Mutating a nanobody against a gamma-butyrobetaine hydroxylase-like domain

A tryptophan on a short helix marks this binding site, amid several prolines and a strand bearing an aspartate. The target was a gamma-butyrobetaine hydroxylase-like N-terminal domain-containing protein from unclassified Chloroflexota, possibly a single domain of it. Every structure, gain, loss and tie described here was estimated by computation, and none was measured.

Target sequence: MHADRGAGTLEIEWPDGHRTVYDAPTLRWLCPCASCRGEAGMPGWLDSNPTLTPEQTRLVDAVLVGSYALCPTWADGHHTGIYPFERLREACPCPEDVARRAAAAEGGRR

Starting nanobody: EVQLAESGGGLVEPGGSLRLSCAASGRISSNYLLGWGRQAPGKQRELVATIAGNGVANYVDSVKGRFTISRDNAKNTVYLQMNSLKPEDTAVYYCNAERPNYYGGSSMSWGQGTQVTVSS

Residues are numbered sequentially along each chain, without an antibody numbering scheme. Each mutant was built on the best binder so far, called the working design, and compared with it. All mutations were in the binder.

1. For the binder carrying serine in place of Asn31 and isoleucine in place of Leu33, both in CDR1, predicted association was favored over the starting design. Ser31 still lay against the target's Trp29, though this model lacked the asparagine's hydrogen bond to target Asn49. Ile33 kept leucine's contact with target Pro93 and added Thr26. Its branching near the backbone may suit that surface, but neither mutation was tested alone. Both were kept.

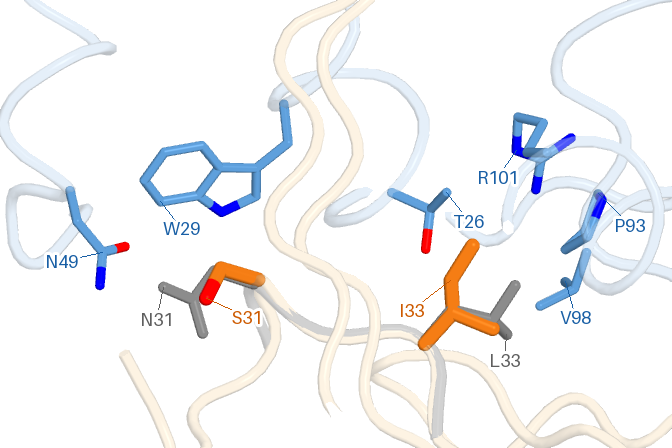
Serine in place of Asn31 and isoleucine in place of Leu33 near target Thr26, Trp29, Asn49 and Pro93, with old side chains gray, new ones orange and target residues blue. Here and below, any dashes link polar atoms that lie close in one sampled model; only those that persist from model to model count as bonds in the text.

2. According to the prediction, the mutant with glycine in place of Ala52 in CDR2 bound better than the working design. Both residues only grazed the target's Asp23 and Thr26, and CDR3 lost some packing, so the contacts did not explain the gain. Glycine's backbone freedom may have helped the loop settle. Gly52 was carried forward.

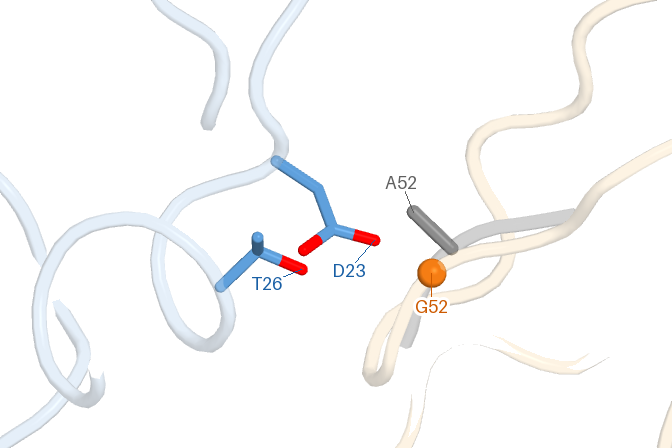
Glycine in place of Ala52, beside target Asp23 and Thr26.

3. With methionine in place of Tyr59 in CDR2, the binder's modelled hold on the target was essentially unchanged. Ring and flexible chain alike merely brushed the target's Pro95, suggesting that this side chain contributed little. Tyr59 stayed.

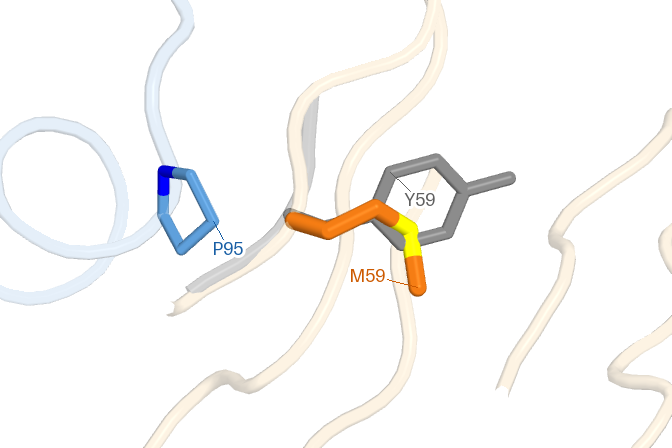
Methionine in place of Tyr59, near target Pro95.

4. For the binder carrying aspartate in place of Gly104 in CDR3, computed association was on par with the working design. Glycine had been just within reach of the target's Arg87, but aspartate formed no salt bridge with it, nor any other lasting contact. Although binder Tyr103 picked up packing against target Pro32, the mutation was not adopted.

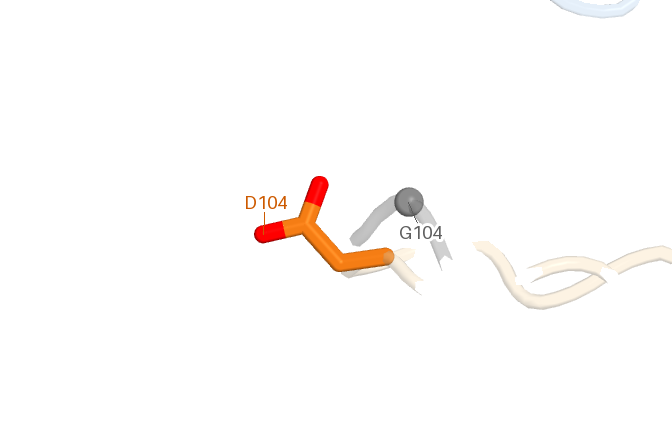
Aspartate in place of Gly104, with no target residue close enough to be drawn.

5. The mutant with asparagine in place of Ser29 in CDR1 was predicted to bind much like the working design. Serine had made no persistent contact, whereas the longer amide hydrogen-bonded to the target's Asn49. Meanwhile binder Ser31, which bonded to Asn49 in the working design's model by this stage, let go of it. One bond seemingly replaced another, and Ser29 remained.

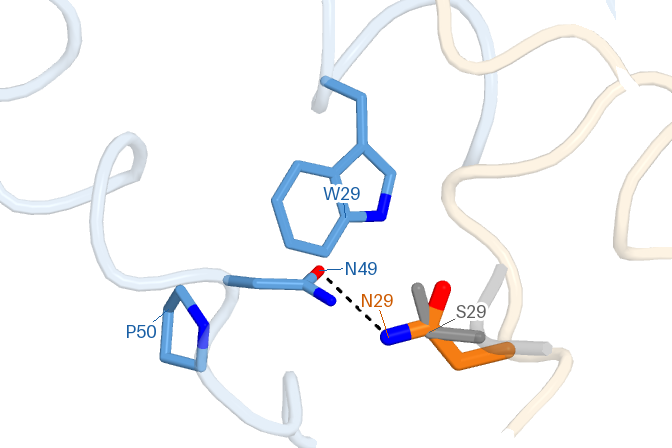
Asparagine in place of Ser29, near target Trp29, Asn49 and Pro50.

6. With aspartate in place of Asn58 in CDR2, the predicted hold on the target stayed about the same. These similarly shaped residues both rested on the target's Cys94 and Pro95, a contact apparently indifferent to the added charge. A new backbone hydrogen bond from binder Gly55 to target Asp23 brought no clear benefit, and Asn58 was retained.

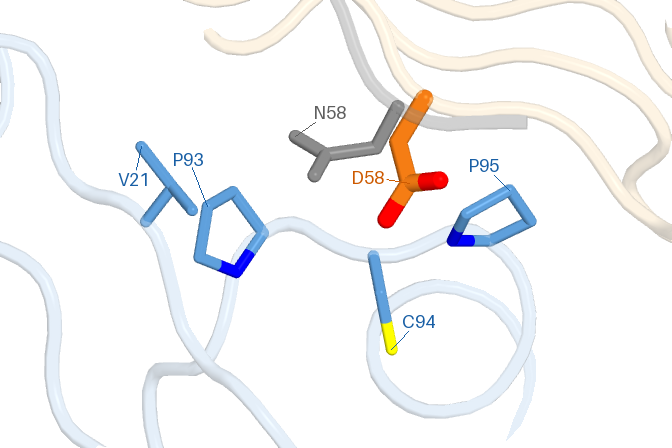
Aspartate in place of Asn58, near target Val21, Pro93, Cys94 and Pro95.

7. For the binder carrying lysine in place of Gly52, predicted association was strongly disfavored. Lysine reached the target's Pro93, which glycine had not, but CDR1 suffered: binder Ser30 lost its packing on target Pro25 and its hydrogen bond to Trp29, and binder Ile33 left target Thr26. The long, positive side chain may have unsettled the neighboring loop without finding a charged partner. It was rejected.

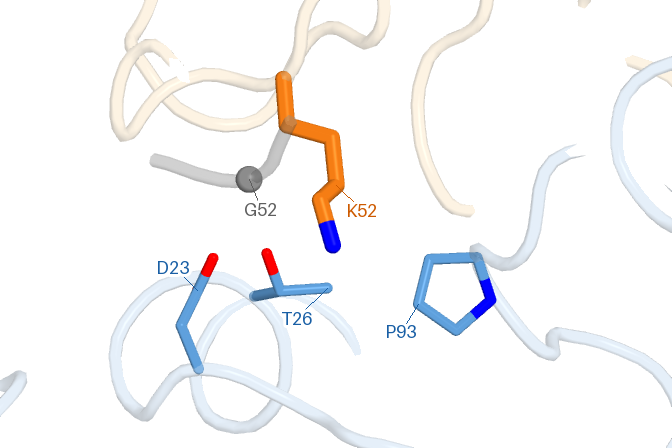
Lysine in place of Gly52, among target Asp23, Thr26 and Pro93.

8. According to the prediction, the mutant with glutamine in place of Ser29 and histidine in place of Gly52 bound far worse than the working design. Both reached further than their predecessors. Gln29 hydrogen-bonded to the target backbone at Asn49 and Pro50, while His52 did so at Val21 and Asp23 and leaned on Tyr22, Asp23 and Pro93. However, binder Arg27 and Ser31 lost their bonds to target Asn49, and binder Ser30 its bond to target Trp29. The new contacts perhaps came at the expense of more useful ones. Both mutations were dropped.

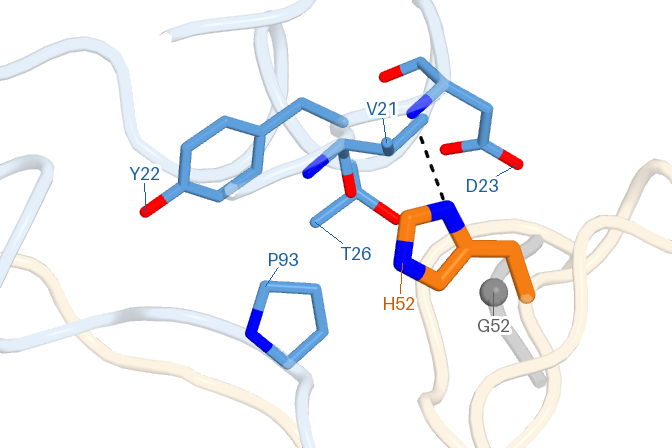
Histidine in place of Gly52, near target Val21, Tyr22, Asp23 and Pro93.

9. With asparagine in place of Ser31, arginine in place of Tyr32 and aspartate in place of Thr50, the modelled hold was much weaker. Asn31 stayed on the target's Trp29 without bonding to Asn49, and Arg32 found no stable partner where tyrosine had skimmed Asn49. In CDR2, Thr50 had hydrogen-bonded to the backbone of target Pro93 and nestled against Pro95 and Val98; aspartate kept only Pro95. A charge on this nonpolar patch was a plausible cost, though not an isolated one. None of the three was kept.

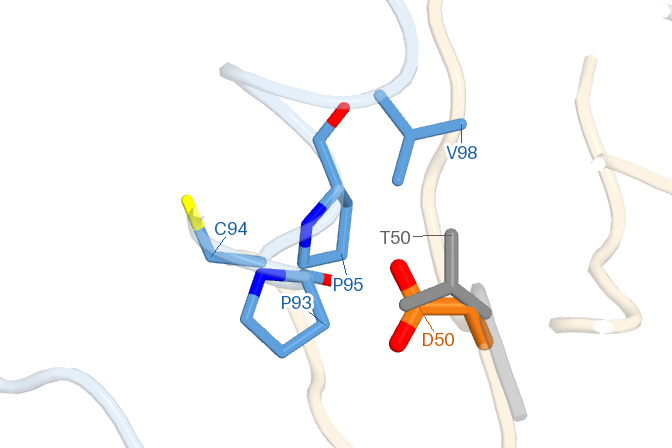
Aspartate in place of Thr50, near target Pro93, Pro95 and Val98.

10. For the binder carrying tyrosine in place of Ser30 and valine in place of Asn54, computed association was disfavored relative to the working design. Tyr30 still touched the target's Pro25 but traded serine's hydrogen bond to Trp29 for one to the backbone of target Leu52, and binder Ser31 lost its bond to target Asn49. Val54, in CDR2, preserved asparagine's contacts with target Asp23 and Pro25. The contacts thus hinted at the bulky tyrosine as the cause. The pair was discarded.

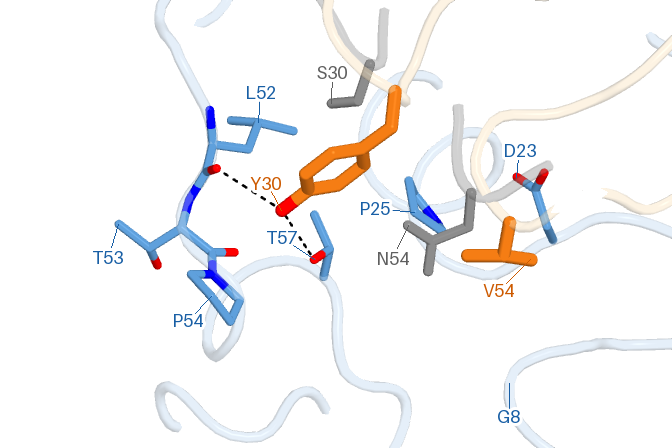
Tyrosine in place of Ser30 and valine in place of Asn54, near target Asp23, Pro25 and Leu52.

11. The mutant with glycine in place of Asn54 was predicted to bind better than the working design. Side-chain packing on the target's Asp23 and Pro25 vanished, yet the backbone hydrogen bond to Asp23 survived. Binder Gly55 also bonded to Asp23, while Gly53 switched its backbone bond from Asp23 to target Thr26. Glycine tolerates tight turns, and probably let CDR2 present its backbone more effectively. Gly54 joined the working design.

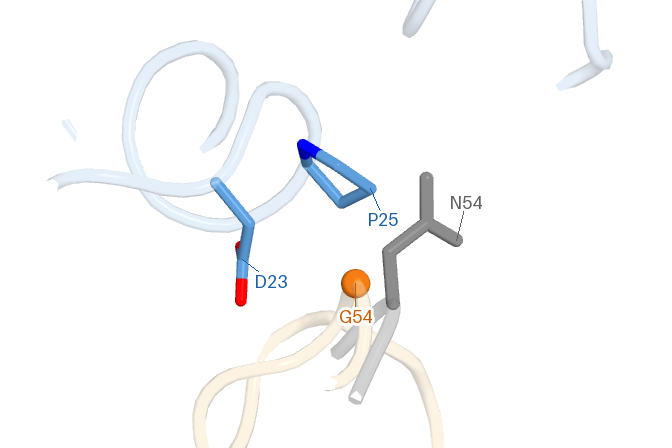
Glycine in place of Asn54, beside target Asp23 and Pro25.

12. With threonine in place of Ser30, histidine in place of Tyr32 and proline in place of Tyr102, the predicted hold was stronger. Thr30 kept the hydrogen bond to the target's Trp29 and, with its extra methyl group, recovered packing on Pro25 that the previous step had lost. His32, like tyrosine, scarcely met target Asn49. In CDR3, Tyr102 had lain against target Pro32, Pro84 and Arg87; proline sat on Leu30, Pro32 and Arg37, and binder Tyr103 also settled on Pro32. Proline may have stiffened the loop usefully, but the credit could not be divided. All three were carried forward.

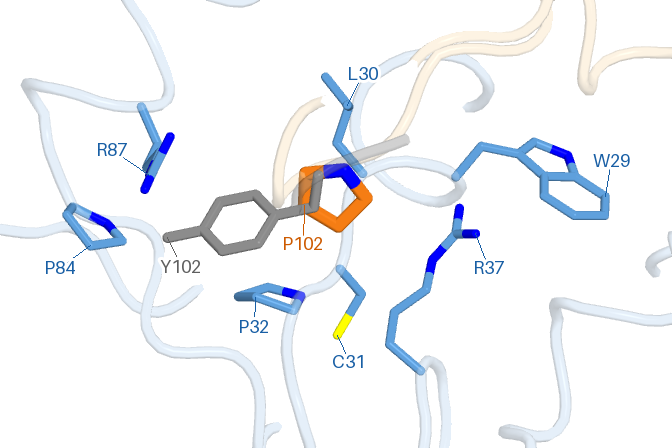
Proline in place of Tyr102, near target Leu30, Pro32, Arg37, Pro84 and Arg87.

13. For the binder carrying glycine in place of Ser29, phenylalanine in place of Ile33 and aspartate in place of Glu98, predicted association was heavily disfavored. Position 29 gave up only a glancing contact with the target's Asn49. Phe33 still met target Thr26 and Pro93, and Asp98 in CDR3 retained the salt bridge to target Arg101. Elsewhere, binder Asn58 left target Pro95, and binder Met108 shifted from target Arg101 to Val98. A larger ring or shorter acid might have strained the fit, but the contacts did not clearly account for so large a drop. All three were rejected.

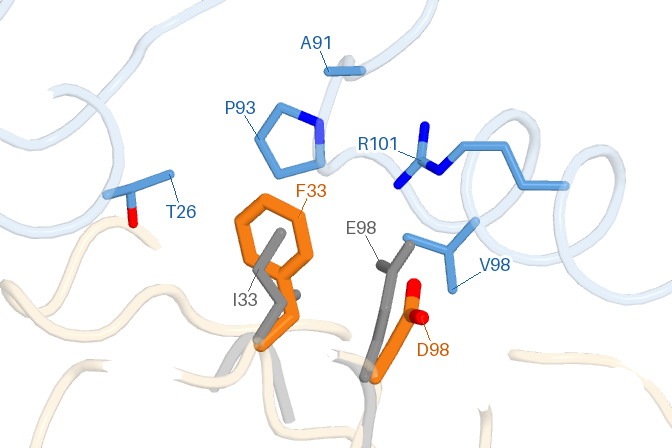
Phenylalanine in place of Ile33 and aspartate in place of Glu98, near target Thr26, Pro93 and Arg101.

14. According to the prediction, the mutant with arginine in place of Gly52 and serine in place of Tyr103 bound worse than the working design. Arg52 hydrogen-bonded to the backbone of the target's Val21 and lay along Val21, Asp23 and Pro93, but binder Ile33 lost target Thr26, as it had with lysine, and binder Val56 lost target Val21. Little Ser103 could reproduce neither tyrosine's packing on target Pro32 and Arg37 nor its bond to the Pro32 backbone. Either mutation could have been responsible, and neither was kept.

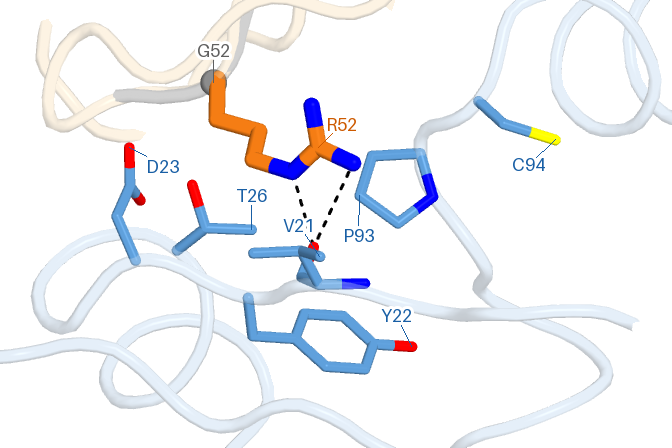
Arginine in place of Gly52, near target Val21, Asp23, Thr26 and Pro93.

15. With histidine in place of Met108 in CDR3, the computed hold was about unchanged. Histidine covered the target's Arg101 and Ala102 as methionine had, adding a hydrogen bond to the Ala102 backbone, while binder Trp110 bonded to target Glu106. Such bonds may do little more than replace those made with water. Met108 stayed.

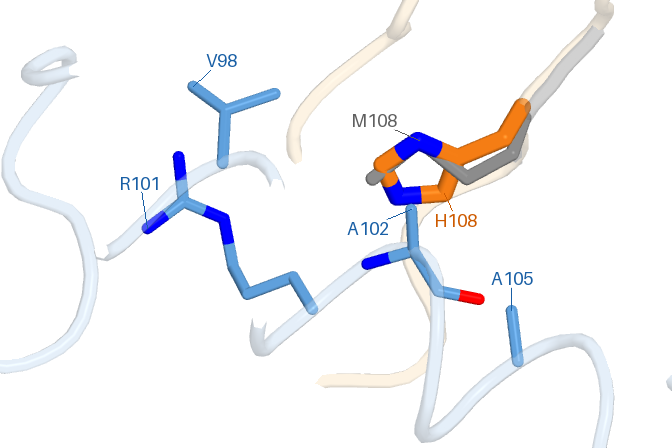
Histidine in place of Met108, near target Val98, Arg101, Ala102 and Ala105.

16. For the binder carrying histidine in place of Asn58, predicted association was level with the working design. The ring kept the target's Cys94 and Pro95, added Pro93 and hydrogen-bonded to the Val21 backbone, but binder Val56 lost its packing on Val21. The gains and loss may have cancelled, and Asn58 remained.

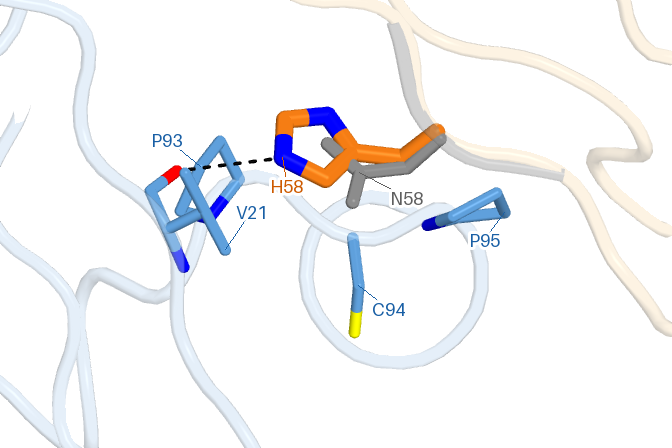
Histidine in place of Asn58, near target Val21, Pro93, Cys94 and Pro95.

17. The mutant with glutamate in place of Gly52 was predicted to bind about as well as the working design. Unlike glycine, it pressed against the target's Tyr22, Asp23 and Pro93 and hydrogen-bonded to the Asp23 backbone. It also brought its negative charge close to that of Asp23, possibly offsetting those gains. Neighboring contacts survived, so size alone seemed not to explain the earlier losses at this position. Gly52 was retained.

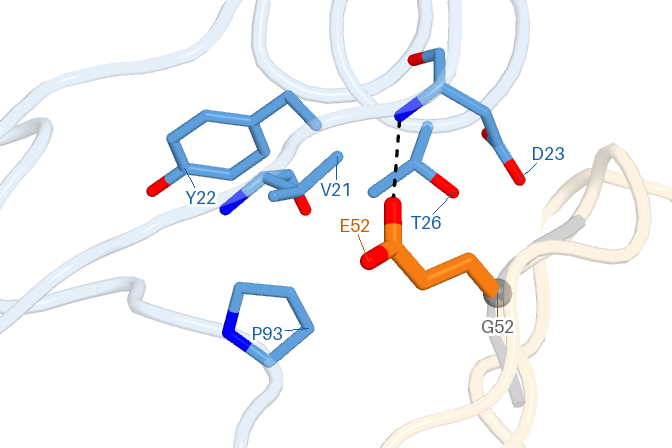
Glutamate in place of Gly52, near target Val21, Tyr22, Asp23 and Pro93.

The best design overall was mutant 12, predicted to bind far better than the starting nanobody. It had accumulated Thr30, Ser31, His32, Ile33, Gly52, Gly54 and Pro102.

Final nanobody: EVQLAESGGGLVEPGGSLRLSCAASGRISTSHILGWGRQAPGKQRELVATIGGGGVANYVDSVKGRFTISRDNAKNTVYLQMNSLKPEDTAVYYCNAERPNPYGGSSMSWGQGTQVTVSS

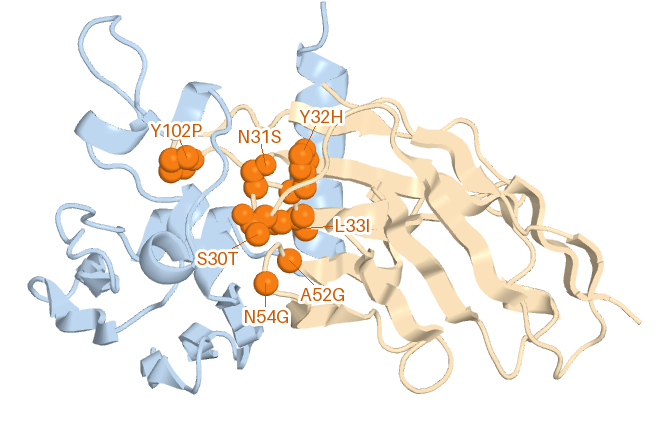
The whole final complex, with the target pale blue, the binder pale orange and side chains that differ from the start as orange spheres.

Against this target, the predictions favored small hydroxyl side chains at binder positions 30 and 31, bonding to target Trp29 and Asn49, and isoleucine at 33, spanning target Thr26 and Pro93. In CDR2 they favored glycine at 52 and 54, with the loop's backbone bonding to target Asp23 and Thr26. Binder Thr50 and the framework's Leu47 and Val60 covered the nonpolar patch around target Pro95. In CDR3, the favored design set Pro102 and Tyr103 against target Pro32 and Arg37, while binder Glu98 and framework Arg45 paired with target Arg101 and Glu106. Binder positions 58, 59, 104 and 108 tolerated the substitutions tried.

The clearest thing to avoid was lysine at binder position 52, where arginine and histidine also appeared in disfavored mutants, although glutamate was tolerated. Aromatic rings at 30 or 33, aspartate at 50 or 98 and serine at 103 were suspect, but were seen only alongside other mutations. Extra hydrogen bonds alone often left predicted binding no better, particularly when a neighboring residue lost its own contact.